# Tuning a helical minibinder against an ArsR family regulator

The target is an ArsR family transcriptional regulator from Bacillales, or possibly one domain of it: MLEHVTDQAGLKQAVKVYKALGEPTRLKIALLLTEERNLCCTDIKSKLESIAGSTLSHHLKQLTDCGLLEQRKDGTYVFFSVNREVARKYAPYLLD

The starting design is an 88-residue minibinder: SVFEELLDAFKEIFVTFYDYLLEQSRSPEVKRRIREAKADFLRRQEGFVEEFKRAGSASQKMIRDYLSFFSEQLGIISRLRRAVKATN

The binder meets the target with two helices. Helix 1 runs past the target's L11, V15 and Y18, crosses G22, and reaches L27, K28 and L31. Helix 3 lies against the target's L2, Y18 and C-terminal Y93 and D96. All structures and outcomes here are computed rather than measured, and real binding may differ.

Each candidate changes binder residues in the running best, initially the starting design, and replaces it only if predicted to be better.

## Around the target's Y18 and Y93

With S78Q installed, the binder is predicted to be about equivalent. Serine 78, on helix 3, hydrogen-bonds to the target's D96. The longer glutamine instead rests against the target's Y93 and bonds to its backbone, apparently an even trade.

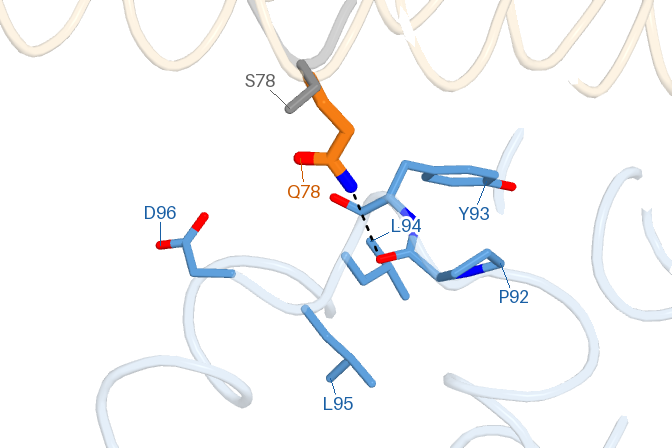
S78Q beside target residues P92 to D96, with the old side chain gray, the new one orange and the target's residues blue. Only one of the repeated predictions is pictured each time, with dashes for its possible hydrogen bonds; the text follows the consensus of the predictions, so the two can differ.

As a variant of the running best, F70L/R81I is predicted to be a far weaker binder. On helix 3, leucine loses the contact that F70 makes with the target's Y18. Isoleucine cannot replace arginine's hydrogen bond to the target's Y93 backbone and only grazes its L31. The whole binder shifts, rearranging helix 1 contacts too, and either change could be responsible.

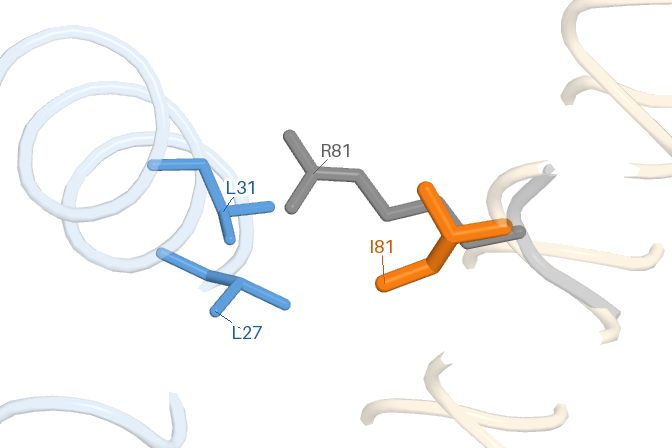
R81I near the target's L27 and L31, with the old binder laid onto the new pose.

F10W/L74F against the running best is a predicted tie. On helix 1, tryptophan keeps F10's contact with the target's Y18 and also reaches its L2. On helix 3, phenylalanine adds the target's P92 to the existing Y93 contact. The extra aromatic surface brings no evident net benefit.

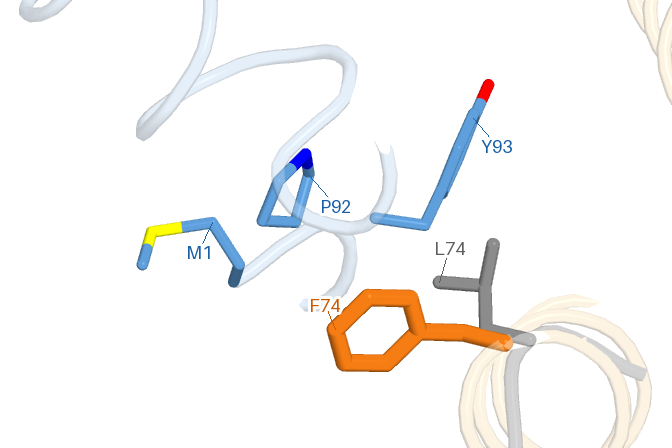
L74F with the target's M1, P92 and Y93.

## Helix 1 against the target's G22 to L31

The modelled grip of the Y20Q/E23A variant loosens sharply. Beforehand, the binder's Y20 lies across the target's L27, K28 and L31, while the binder's E23 forms a salt bridge with that lysine. The variant cannot be placed reliably on the target, so its contacts are unknown. Losing the ring, the charge or both plausibly removes an anchor.

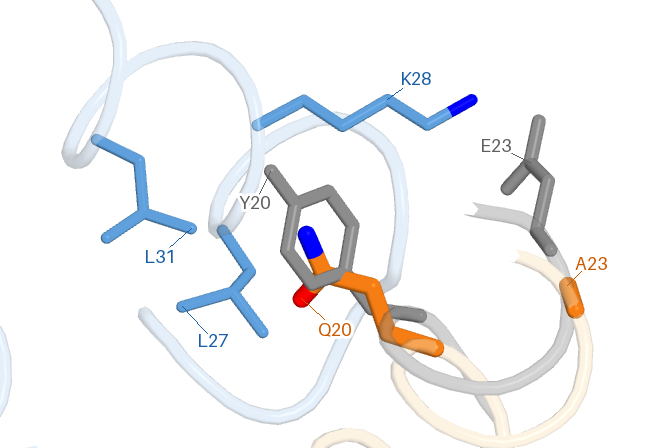
Y20Q/E23A with the target's L27, K28 and L31.

Variant T16N is predicted to lower affinity. Threonine hydrogen-bonds to the target's G22 backbone and nestles against its G22, E23, P24 and L27. Asparagine bonds to the backbone of both L21 and G22 but gives up the packing with G22 and E23, and the binder's Y20 loses the target's L27. Threonine's compact, branched shape may be worth more than added hydrogen bonding.

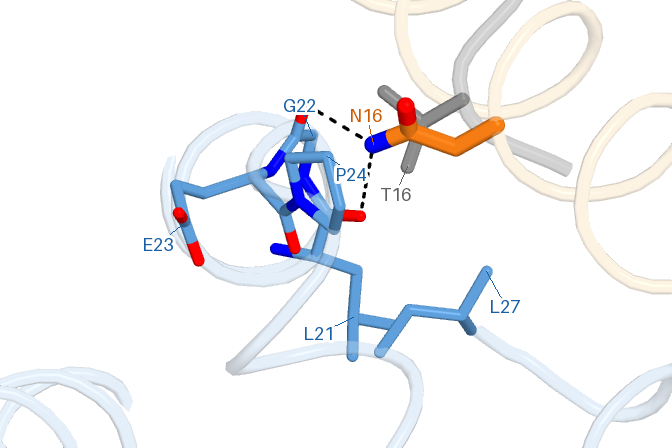
T16N among the target's L21, G22, E23, P24 and L27.

## Between the target's Y18 and its C-terminus

With F10A/I77M installed, the binder is expected to be far superior, and this becomes the running best. Alanine gives up F10's contact with the target's Y18, while methionine on helix 3 reaches the target's Y93, which isoleucine does not engage. The binder's R81 and K85 gain hydrogen bonds to the target's backbone at L94 and D96, respectively, although its Y20 loses the target's K28. Less bulk on one helix and a longer, flexible side chain on the other may seat the binder better, but their contributions cannot be separated.

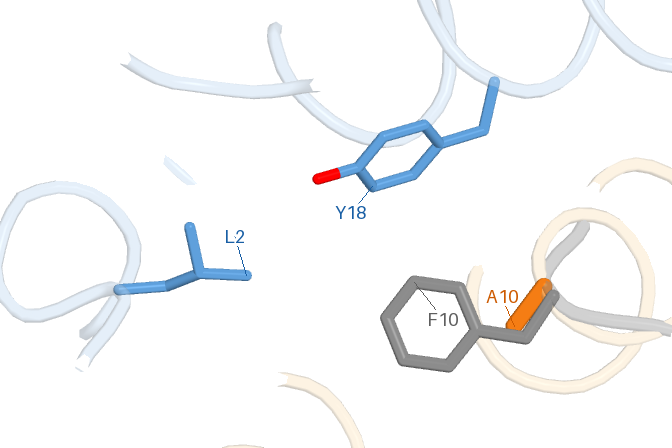
F10A beside the target's L2 and Y18.

As a variant of the new running best, F70Y/K85R is predicted to bind more weakly. Either ring at position 70 touches the target's L2 and Y18. Arginine exchanges lysine's bond to the target's D96 backbone for a salt bridge with its E35. The cost may lie in that exchange or in bringing a hydroxyl into largely nonpolar surroundings.

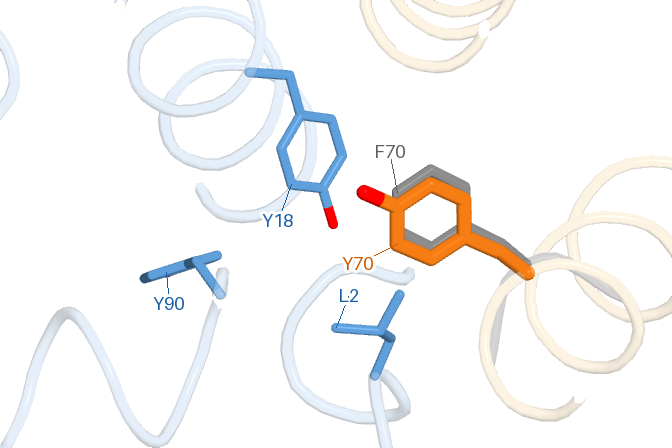
F70Y with the target's L2, Y18 and Y90.

Comparing M77V/S78E with the running best gives a large predicted advantage to the running best. The short valine loses methionine's contact with the target's Y93. Glutamate loses serine's hydrogen bond to the target's D96 and may be repelled by that acid. This fits a need for reach at position 77, though the added charge could also explain it.

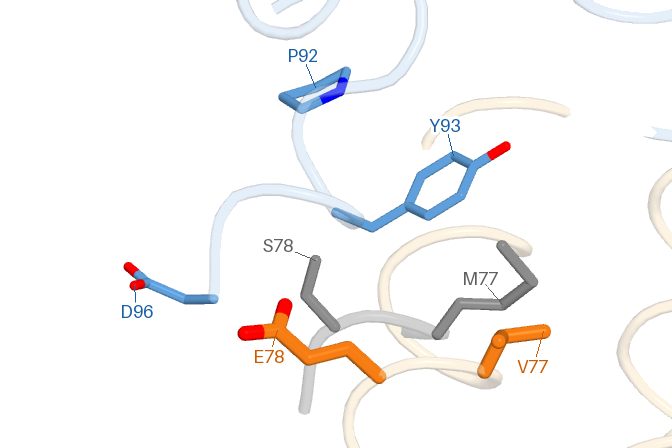
M77V/S78E near the target's P92, Y93 and D96.

## The margins of the site

The grip of the L7Q/D19N variant is predicted to loosen. Neither helix 1 position holds a lasting contact with the target, before or after, and small shifts elsewhere offer no clear explanation. A polar replacement for leucine might disturb the binder's own packing.

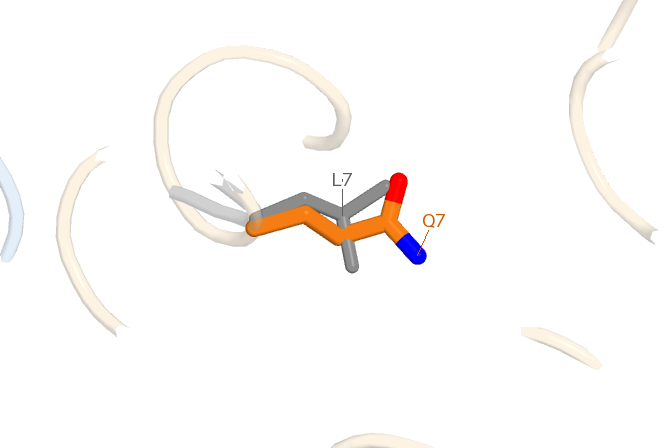
L7Q, with no target residue close enough to be drawn.

Variant S71D/S78A is computed to be affinity-lowering. On helix 3, S71 rests against the target's M1, which aspartate only brushes. Alanine lacks the hydroxyl that bonds S78 to the target's D96. The binder's R82 also loses its salt bridge to D96, while its K85 trades a backbone bond there for a salt bridge. The disturbance at either end of the target's chain could account for the result.

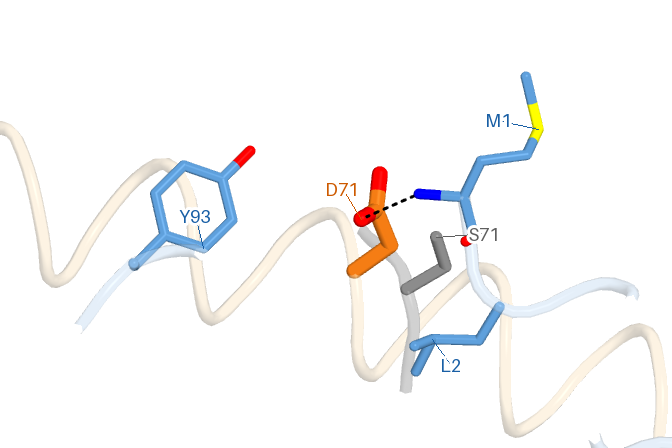
S71D near the target's M1, L2 and Y93.

## Helix 1 along the target's V15 to L21

With E5W/A9L installed, the binder is predicted to be inferior. Tryptophan keeps E5's contact with the target's V15 but forfeits the salt bridge to its K19. Leucine meets that lysine, whereas A9 sits against the target's Y18. The binder's V2, I13 and F17 also lose contacts, suggesting that the added bulk unsettles the helix.

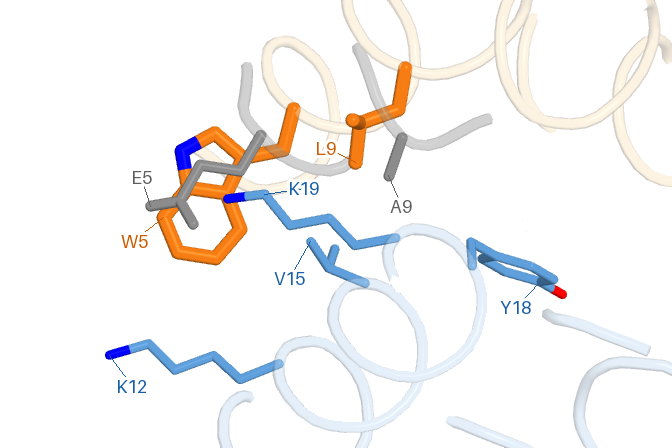
E5W/A9L with the target's K12, V15, Y18 and K19.

As a variant of the running best, I13A is predicted to be a stronger binder, and it is carried forward alongside F10A/I77M. Alanine touches the target's Y18 and L21, just as isoleucine does. Elsewhere, the binder's Y20 regains the target's K28, while its F17 loses the target's L31 and its S78 and R82 release the target's D96. These contacts do not explain the gain, but a lone methyl group may let the helices fit together with less strain.

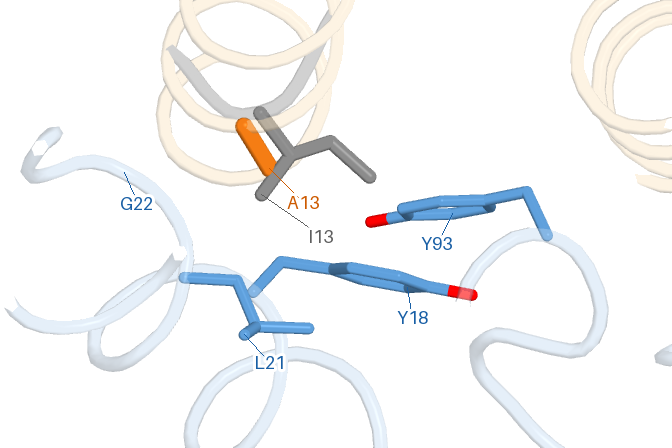
I13A among the target's Y18, L21, G22 and Y93.

L6M/Y20W against this running best is a computed tie. Methionine keeps leucine's contacts with the target's A14, V15 and Y18 and extends to its L11. Tryptophan covers the target's L27, K28 and L31 as tyrosine does, suggesting that either broad ring suits this patch.

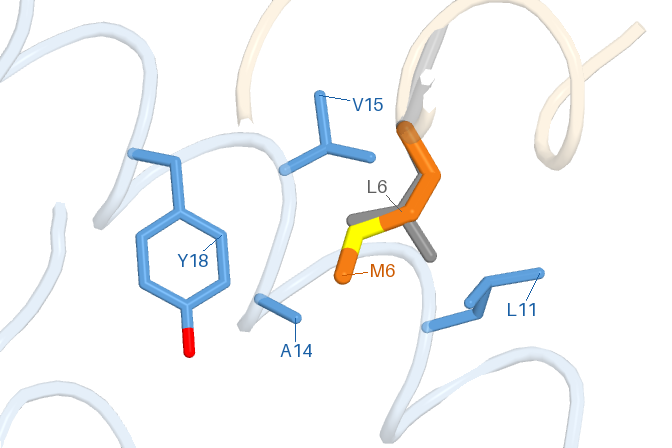
L6M with the target's L11, A14, V15 and Y18.

## The target's G22 and its chain ends

The modelled grip of the T16N/L74W variant neither tightens nor loosens appreciably. Asparagine bonds to the target's backbone at L21 and E23 instead of G22, and loses contact with its L27. Tryptophan retains leucine's contacts with the target's L2, P92 and Y93, adds its Y90 and hydrogen-bonds to its Y18. Since T16N alone is unfavorable in the starting design, tryptophan may be compensating, or the altered binder may simply tolerate asparagine better.

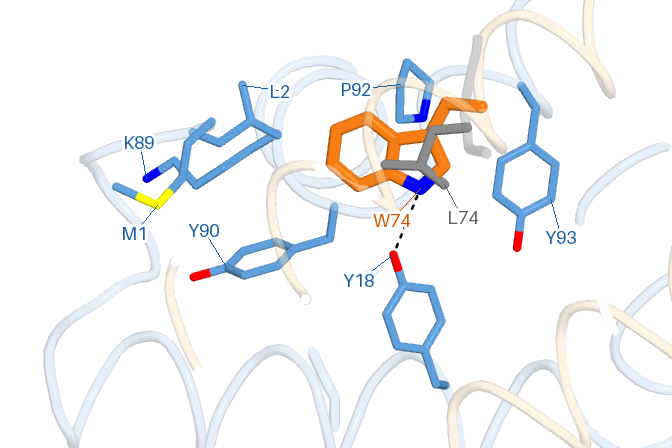
L74W amid the target's M1, L2, Y18, K89, Y90, P92 and Y93.

Variant V2I/S71N is predicted to preserve affinity. At the start of helix 1, isoleucine adds the target's V15 to valine's contacts with L11 and K12. Where S71 now only skims the target's M1 and E3, asparagine leans on M1 and bonds to the L2 backbone. Such peripheral contacts may be too exposed or mobile to add much.

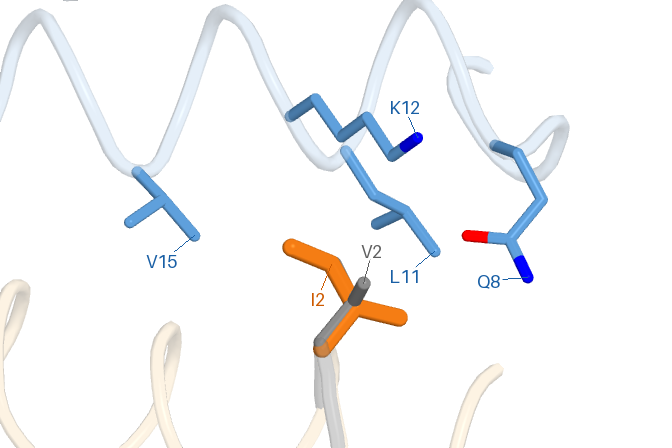
V2I beside the target's Q8, L11, K12 and V15.

With E12D/K85M installed, the binder is expected to be roughly equivalent. Either acid at position 12 only grazes the target's G22. K85 now lies at the fringe of the target's E35 and D96, and methionine merely brushes D96, so there seems little to lose. The binder's R81 drops its salt bridge to the target's E35 without evident cost.

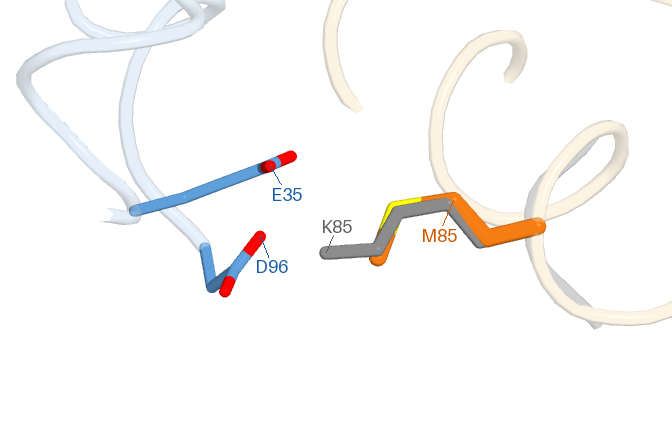
K85M near the target's E35 and D96.

As a variant of the running best, E12T/R81Y is predicted to bind about equally well. Threonine makes fuller contact with the target's G22 than glutamate does. Tyrosine gives up arginine's salt bridge to the target's E35 and backbone bonds to its Y93 and L94, lying instead against its L31 and D96. That packing, with renewed links from the binder's S78 and R82 to D96, may make up the difference.

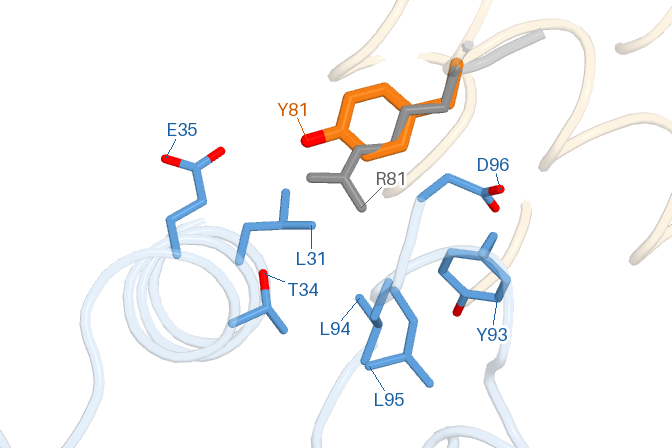
R81Y with the target's L31, T34, E35 and Y93 to D96.

L67M against the running best is a predicted tie. On helix 3, leucine hardly reaches the target's L2, V5 and T6, whereas methionine settles against its L2, E3 and V5. This N-terminal loop may be too flexible to reward closer packing.

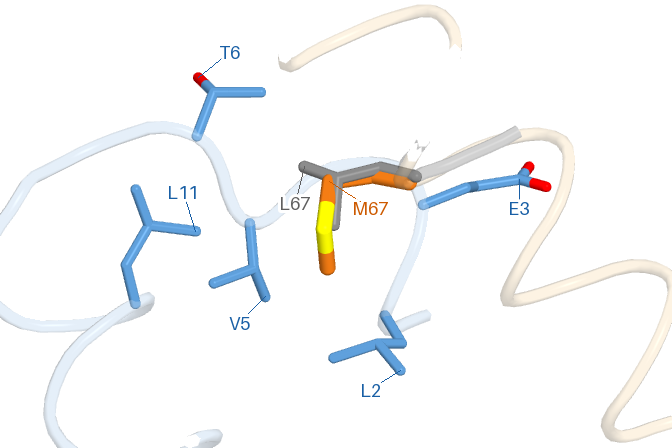
L67M with the target's L2, E3, V5, T6 and L11.

## The interface as a whole

The best design overall carries F10A/I13A/I77M and is predicted to bind far better than the start: SVFEELLDAAKEAFVTFYDYLLEQSRSPEVKRRIREAKADFLRRQEGFVEEFKRAGSASQKMIRDYLSFFSEQLGIMSRLRRAVKATN

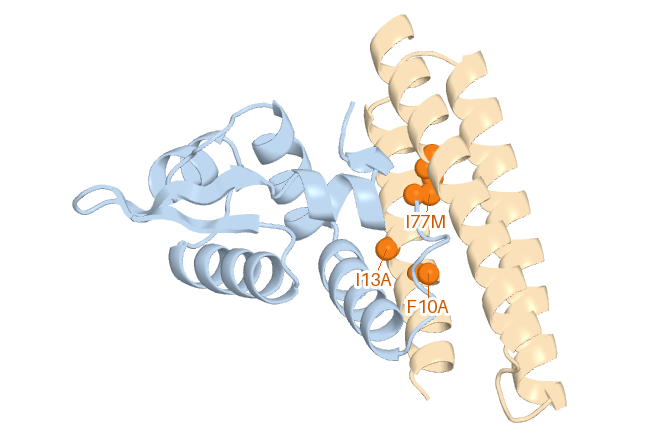
The final complex, with the target pale blue, the binder pale orange and the side chains of F10A/I13A/I77M as orange spheres.

On binder helix 1, the predictions favor small side chains near the target's Y18 and L21. The evidence is cleanest for alanine at 13, while the alanines at 9 and 10 are supported only by paired changes. Around them, the favored pattern is an acid at 5 for the target's K19, threonine at 16 for its G22 backbone, and aromatic rings at 17 and 20 for the patch around its L27.

On binder helix 3, the predictions favor phenylalanine at 70 against the target's L2 and Y18, with a sizeable hydrophobic residue at 74 and methionine at 77 against its Y93. Position 81 appears to need a side chain long enough to engage the target's C-terminus, whether arginine or tyrosine.

The changes to avoid, mostly inferred from pairs, are adding bulk at binder positions 5 and 9, stripping the ring and charge from 20 and 23, shortening 70, 77 or 81, and placing acids at 71 or 78. Even positions away from the interface, such as 7 and 19, call for care. For this target, the predictions favor a close fit through the middle of the site and give little reward for extra contact at its edges.